# Designing a minibinder against a Ferroglobus methyltransferase

The target was a type 11 methyltransferase from Ferroglobus, possibly one domain of it: MFFSEVYESWREIQYEKYEEILKRIEANGLSLGKFVLDLGSASGFLYDFLAERAAEVEIVALDVDKKSLMKNSSDHRVIADGDNLPFKKSVFDSLFCVDVAHLLDYLEFDCIKKEGTIVLALPARHKNVFEEILKNKRNCELVEKFVVNGREKELVALLKKL

The starting binder had 92 residues: QRIKNPEDVKEFLRNVRKILKKILKKGGGLNEEEKKKIEKVLEAIEEVLENAPDEDLLEKARLIMFYLKTQLGDVFDEIADVVPDPVDYILR

The target's site included a helix carrying Phe2, Phe3, Val6, Tyr7 and Trp10, a polar stretch from Asp63 to Lys71, and a region around His102, Leu103, Arg125, His126, Arg151 and Glu152. All structures and outcomes here came from computed predictions, and none from experiment. Each step was compared with the template, the best design up to that point.

## Helix 5 and the binder's tail

The first step put valine in place of Ile64, tyrosine in place of Asp88 and glutamate in place of Arg92. Predicted affinity was lower. Val64 still touched the target's Phe3, but the salt bridges from Asp88 to target Arg125 and from Arg92 to target Asp63 vanished, and the binder shifted. Losing those charge pairs was a plausible cause.

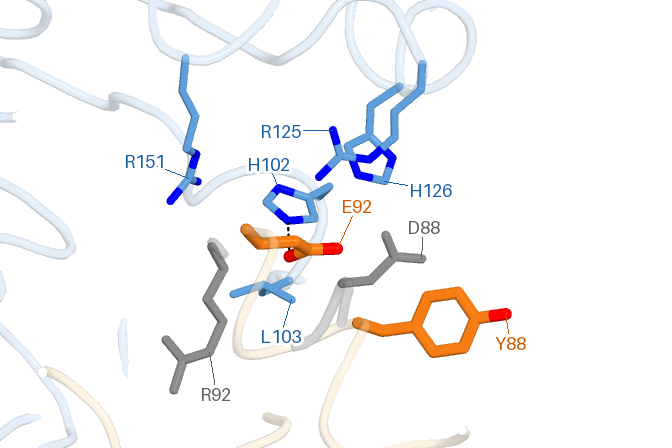
Tyrosine in place of Asp88 and glutamate in place of Arg92 near target His102, Arg125 and His126, with the old binder laid onto the new pose (old side chains gray, new ones orange, target residues blue). In every panel, a dashed line is a polar contact in that particular model; the discussion ignores those that don't recur across predictions.

Glutamine in place of Tyr89 was predicted to weaken binding. The tyrosine had rested on target Leu103, whereas glutamine found no stable partner, suggesting that this leucine favored a large hydrophobic neighbor.

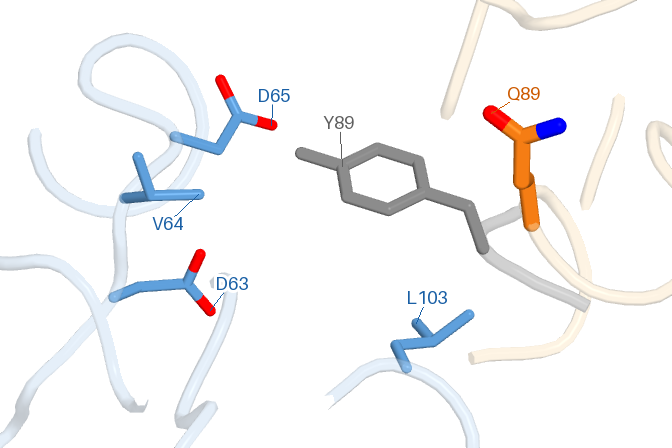
Glutamine in place of Tyr89, near target Val64 and Leu103.

## The polar contacts of helices 3 and 5

Alanine in place of Pro6, methionine in place of Leu58 and glutamine in place of Lys69 were together expected to help, and all entered the template. Position 6 stayed off the interface, and Met58 only grazed target Asp65 and Ser68. Lys69 had paired with target Glu152 but lay near the positive Arg125. Neutral glutamine hydrogen-bonded to both Arg151 and Glu152, perhaps a better match for this mixed charge, though its share of the gain was not isolated.

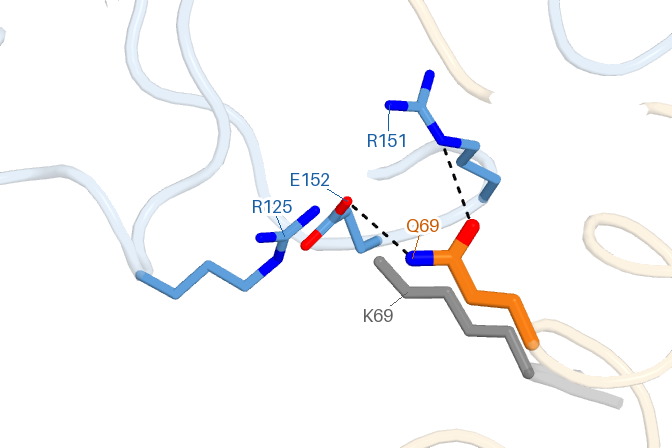
Glutamine in place of Lys69, beside target Arg125, Arg151 and Glu152.

A design with arginine in place of Lys40, isoleucine in place of Arg62 and valine in place of Arg92 underperformed badly in silico. Arg40 added a salt bridge to target Glu5, and Ile62 still lay against Trp10. Val92 touched target Leu103 but could not pair with Asp63, and binder Leu91 lost its backbone hydrogen bond to Arg151. These losses may have outweighed the new bridge.

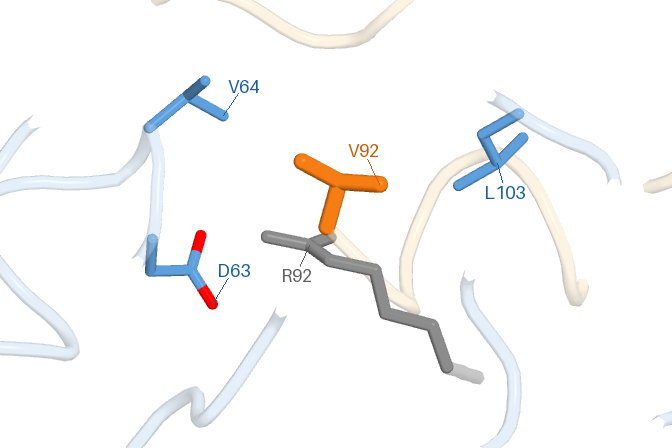
Valine in place of Arg92, near target Asp63 and Leu103, with the old binder laid onto the new pose.

With serine in place of Asp56 and isoleucine in place of Lys60, predicted affinity was much lower. Isoleucine kept the contact with target Phe3, so the clearest loss was Asp56's salt bridge to target Lys71, which a short, neutral serine could not replace.

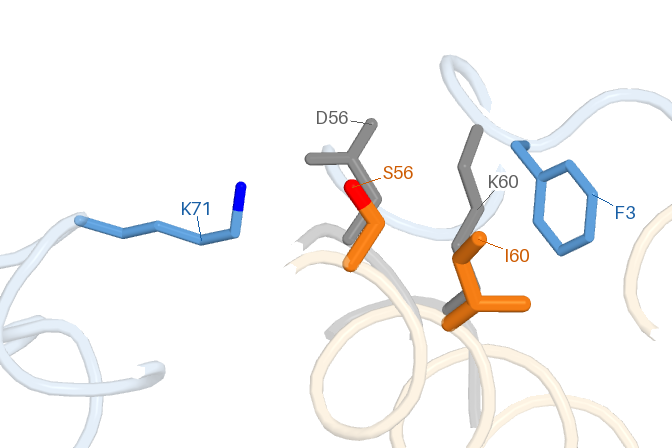
Serine in place of Asp56 and isoleucine in place of Lys60, with target Phe3 and Lys71.

Methionine in place of Glu59, with glutamine in place of Thr70, was predicted to strengthen binding, and both were carried forward. Position 59 traded a salt bridge to target Lys71 for packing against Tyr7. Position 70 went from leaning on target Arg151 to hydrogen-bonding with its backbone. With binder Asp56 still available to Lys71, a second acid may have been dispensable.

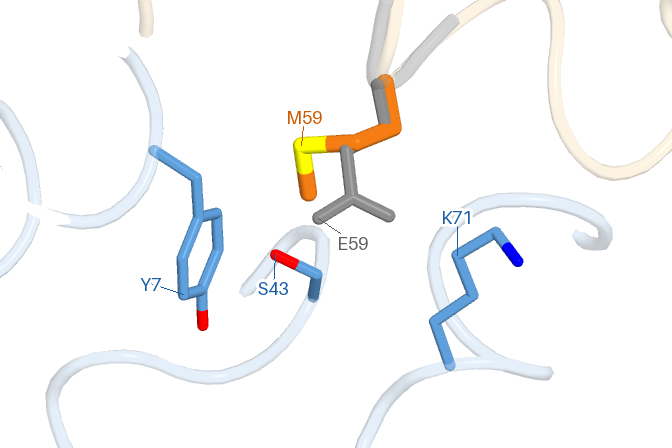
Methionine in place of Glu59, near target Tyr7, Ser43 and Lys71.

Asparagine in place of Asp88 and alanine in place of Arg92 were expected to hurt severely. The salt bridges to target Arg125 and Asp63 disappeared, as did the hydrogen bond to His126. Asparagine has nearly aspartate's shape, so its lost contacts hinted that charge mattered at position 88.

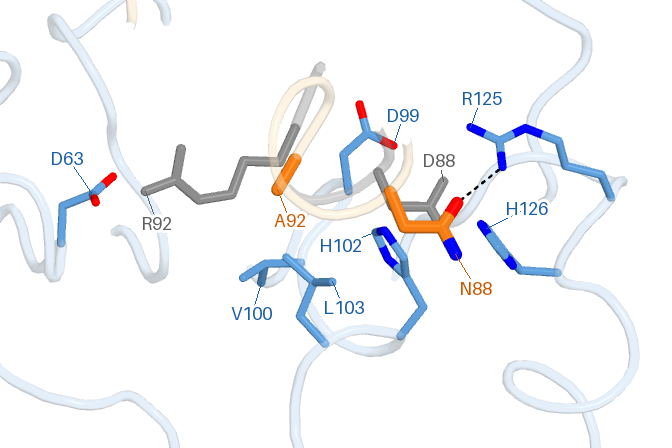
Asparagine in place of Asp88 and alanine in place of Arg92, with target Asp63, Arg125 and His126.

## Around the target's Phe3 and Trp10

The next step placed glutamate at Lys60 and lysine at both Leu63 and Ile64. It underperformed by a wide margin in silico, and no reliable pose emerged. All the original residues had touched target Phe3, and Leu63 also met Val6, Tyr7 and Trp10. Burying charges against this hydrophobic face would probably have been costly.

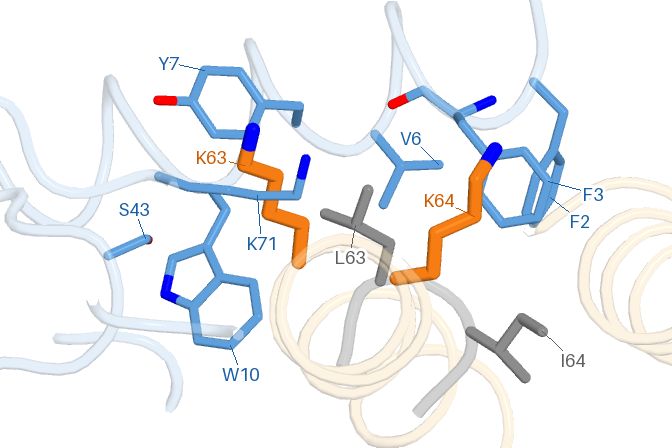
Lysines in place of Leu63 and Ile64, laid onto the earlier pose beside target Phe3, Val6, Tyr7 and Trp10.

Tyrosine in place of Leu91 was predicted to weaken binding greatly. Leucine had packed against target Trp10 and Arg151 and made a backbone hydrogen bond to the latter. Tyrosine instead met Asp99, Pro123 and Glu152, hydrogen-bonding to the last. The binder moved, and its Gln70 lost the bond to Arg151, suggesting that the ring did not fit leucine's space.

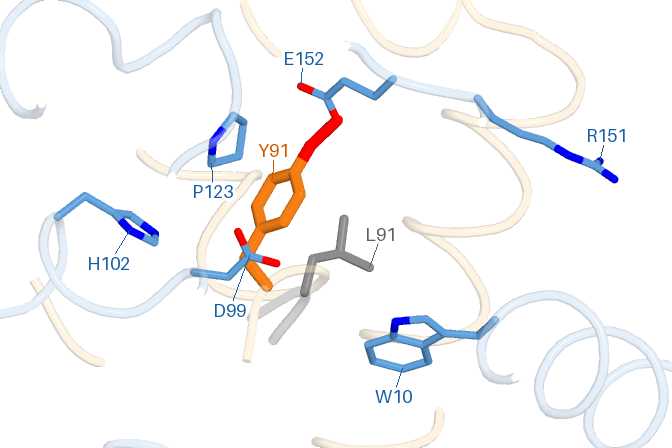
Tyrosine in place of Leu91, among target Trp10, Asp99, Pro123, Arg151 and Glu152.

## Facing the target's Asp65

Arginine in place of Met58 lowered predicted affinity. It replaced a glancing contact with a salt bridge to target Asp65, while binder Gln69 lost its hydrogen bond to Arg151. The contacts did not clearly explain the result, but an added charge pair was no guarantee of improvement.

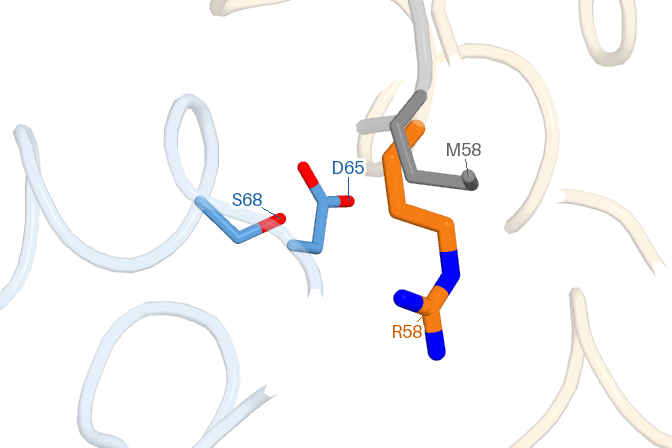
Arginine in place of Met58, near target Asp65 and Ser68.

Serine in place of Met58, with tryptophan in place of Tyr67, was expected to hurt considerably. Serine hydrogen-bonded to target Asp65, and tryptophan covered Phe2 and Val6 as tyrosine had. Binder Leu91 lost its backbone bond to Arg151, possibly because the larger ring disturbed the fit.

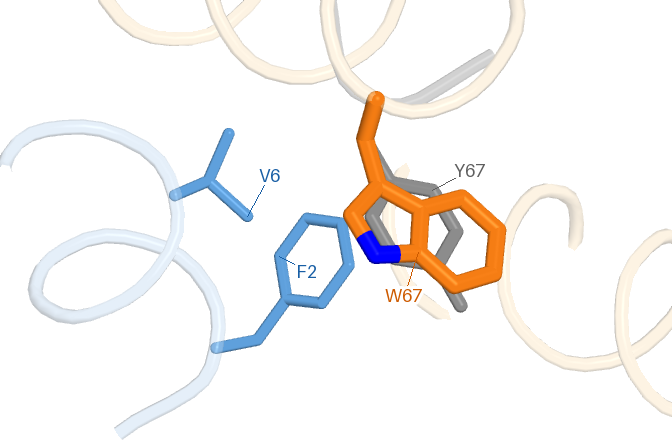
Tryptophan in place of Tyr67, against target Phe2 and Val6.

Predicted affinity was far lower with glutamate in place of Met58 and lysine in place of Arg92. Glu58 brought a negative charge close to target Asp65. Lys92, although positive, did not reproduce arginine's bridge to Asp63, and the pose shifted. Either change could have been responsible.

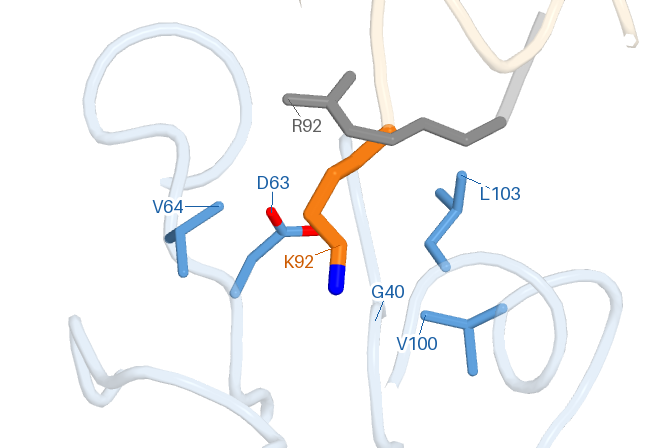
Lysine in place of Arg92, near target Gly40, Asp63 and Leu103, with the old binder laid onto the new pose.

## The hydrophobic face and its borders

Phenylalanine in place of Lys40, tryptophan in place of Ala44 and glutamine in place of Glu55 were predicted to weaken binding sharply. Phe40 stayed on target Phe2, and position 55 remained peripheral. Alanine had sat against Phe2 and Phe3, but tryptophan reached Met1 and Val6 instead, while binder Val48 and Ile64 lost Phe3. The bulky ring may have propped the helices apart.

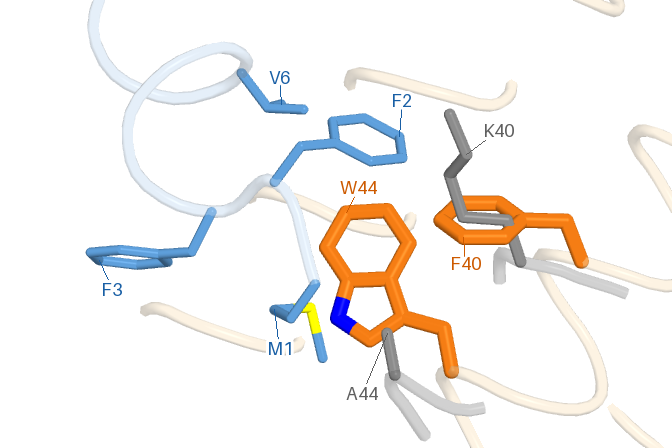
Phenylalanine in place of Lys40 and tryptophan in place of Ala44, with target Met1, Phe2, Phe3 and Val6.

Aspartate in place of Glu55, with methionine in place of Leu63, underperformed in silico. Asp55 gained a salt bridge to target Lys67, and Met63 kept all of leucine's partners, but binder Met59 left Tyr7. Flexible methionine may have filled the space less snugly than branched leucine.

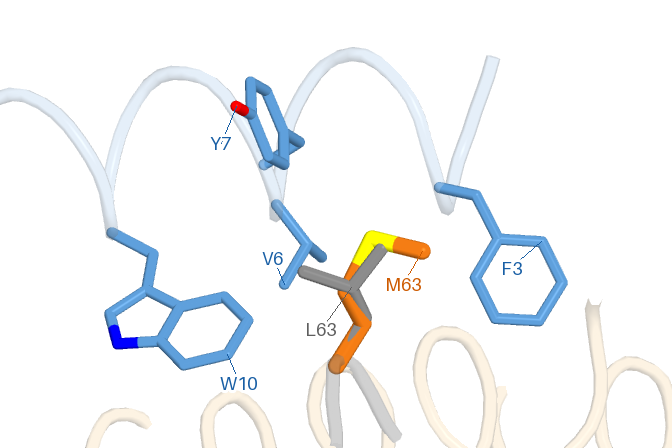
Methionine in place of Leu63, against target Phe3, Val6, Tyr7 and Trp10.

Glutamate in place of Pro86 was expected to hurt greatly. Neither residue held a lasting target contact, yet the pose changed and helix 3 lost contacts with target Tyr7, Trp10 and Lys71. Proline's rigid backbone may have helped position helix 5.

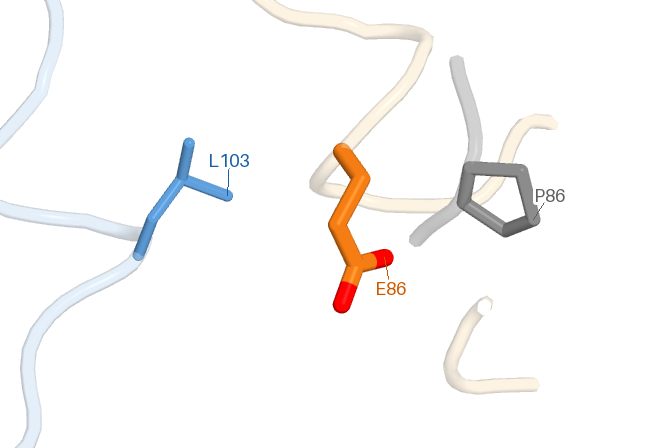
Glutamate in place of Pro86, with target Leu103.

## Around the target's Arg125, Arg151 and Tyr7

Restoring glutamate in place of Met59 and lysine in place of Gln69 gave lower predicted affinity. Salt bridges to target Lys71 and Glu152 returned, at the expense of Tyr7 packing and glutamine's hydrogen bonds. This supported the earlier substitutions as a pair, without separating them.

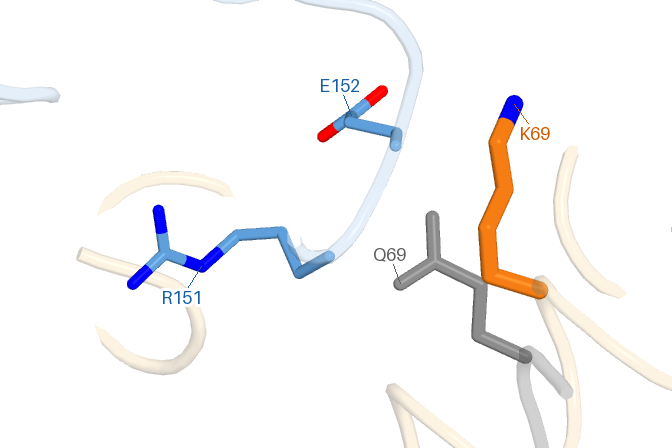
Lysine in place of Gln69, beside target Arg151 and Glu152.

Leucine in place of Ala80 outperformed the template in silico and was kept. Alanine had made no consistent contact, whereas leucine reached from helix 4 to target Arg125. Arginine's long side chain offers a packing surface, which probably explained the gain.

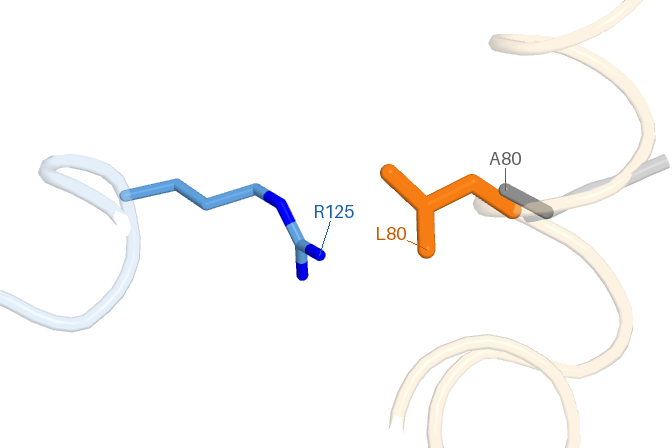
Leucine in place of Ala80, beside target Arg125.

Glutamate in place of Leu63 and methionine in place of Leu91 were predicted to weaken binding markedly. Glu63 retained only target Tyr7, Met91 held Arg151 but lost Trp10, and neighboring binder residues let go of Phe2 and Phe3. A charge in the hydrophobic center was the likelier culprit.

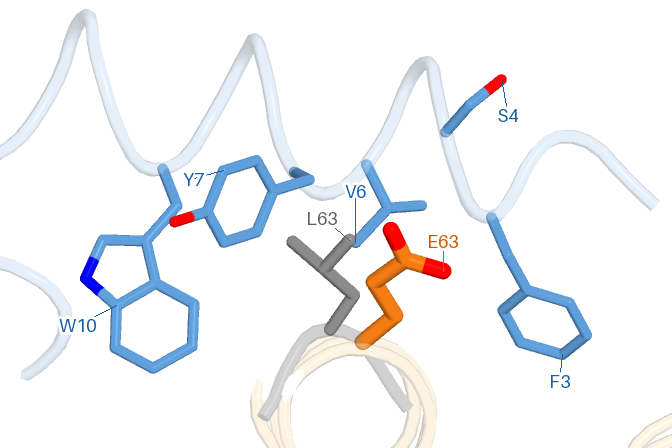
Glutamate in place of Leu63, near target Phe3, Val6, Tyr7 and Trp10.

## What the target favored

The best design carried Ala6, Met58, Met59, Gln69, Gln70 and Leu80. It far outperformed the start in silico, with a confidently predicted interface: QRIKNAEDVKEFLRNVRKILKKILKKGGGLNEEEKKKIEKVLEAIEEVLENAPDEDLMMKARLIMFYLQQQLGDVFDEILDVVPDPVDYILR

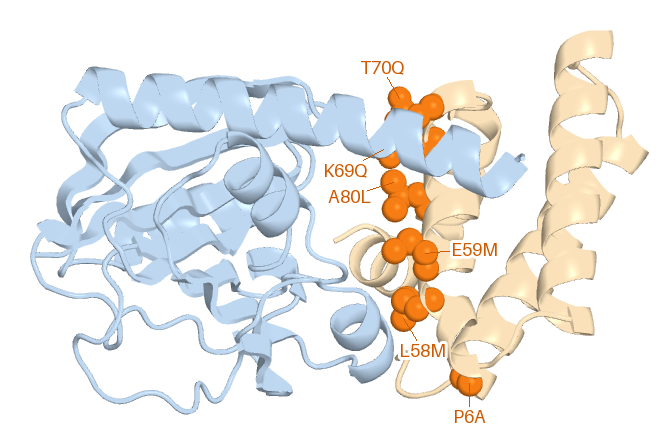
The final complex, with the target pale blue, the binder pale orange and side chains that differ from the start as orange spheres.

The predictions favored a close hydrophobic fit over the target's Phe2, Phe3, Val6, Tyr7 and Trp10. The binder supplied it with Leu63 at the center, a small Ala44, and Val48, Ile64, Phe66 and Tyr67 around them. Further packing came from Leu91 on target Trp10 and Arg151, Tyr89 on Leu103 and Leu80 on Arg125.

Around that core, the favored designs paired binder Asp56 with target Lys71, Asp88 with Arg125, and Arg92 with Asp63. Neutral glutamines at 69 and 70 hydrogen-bonded to the target's Arg151 and Glu152 region, and methionines were retained at 58 and 59. The predictions argued against charges in the hydrophobic center, large rings at 44 or 91, glutamate in place of Pro86, and adding salt bridges at the cost of existing packing or hydrogen bonds.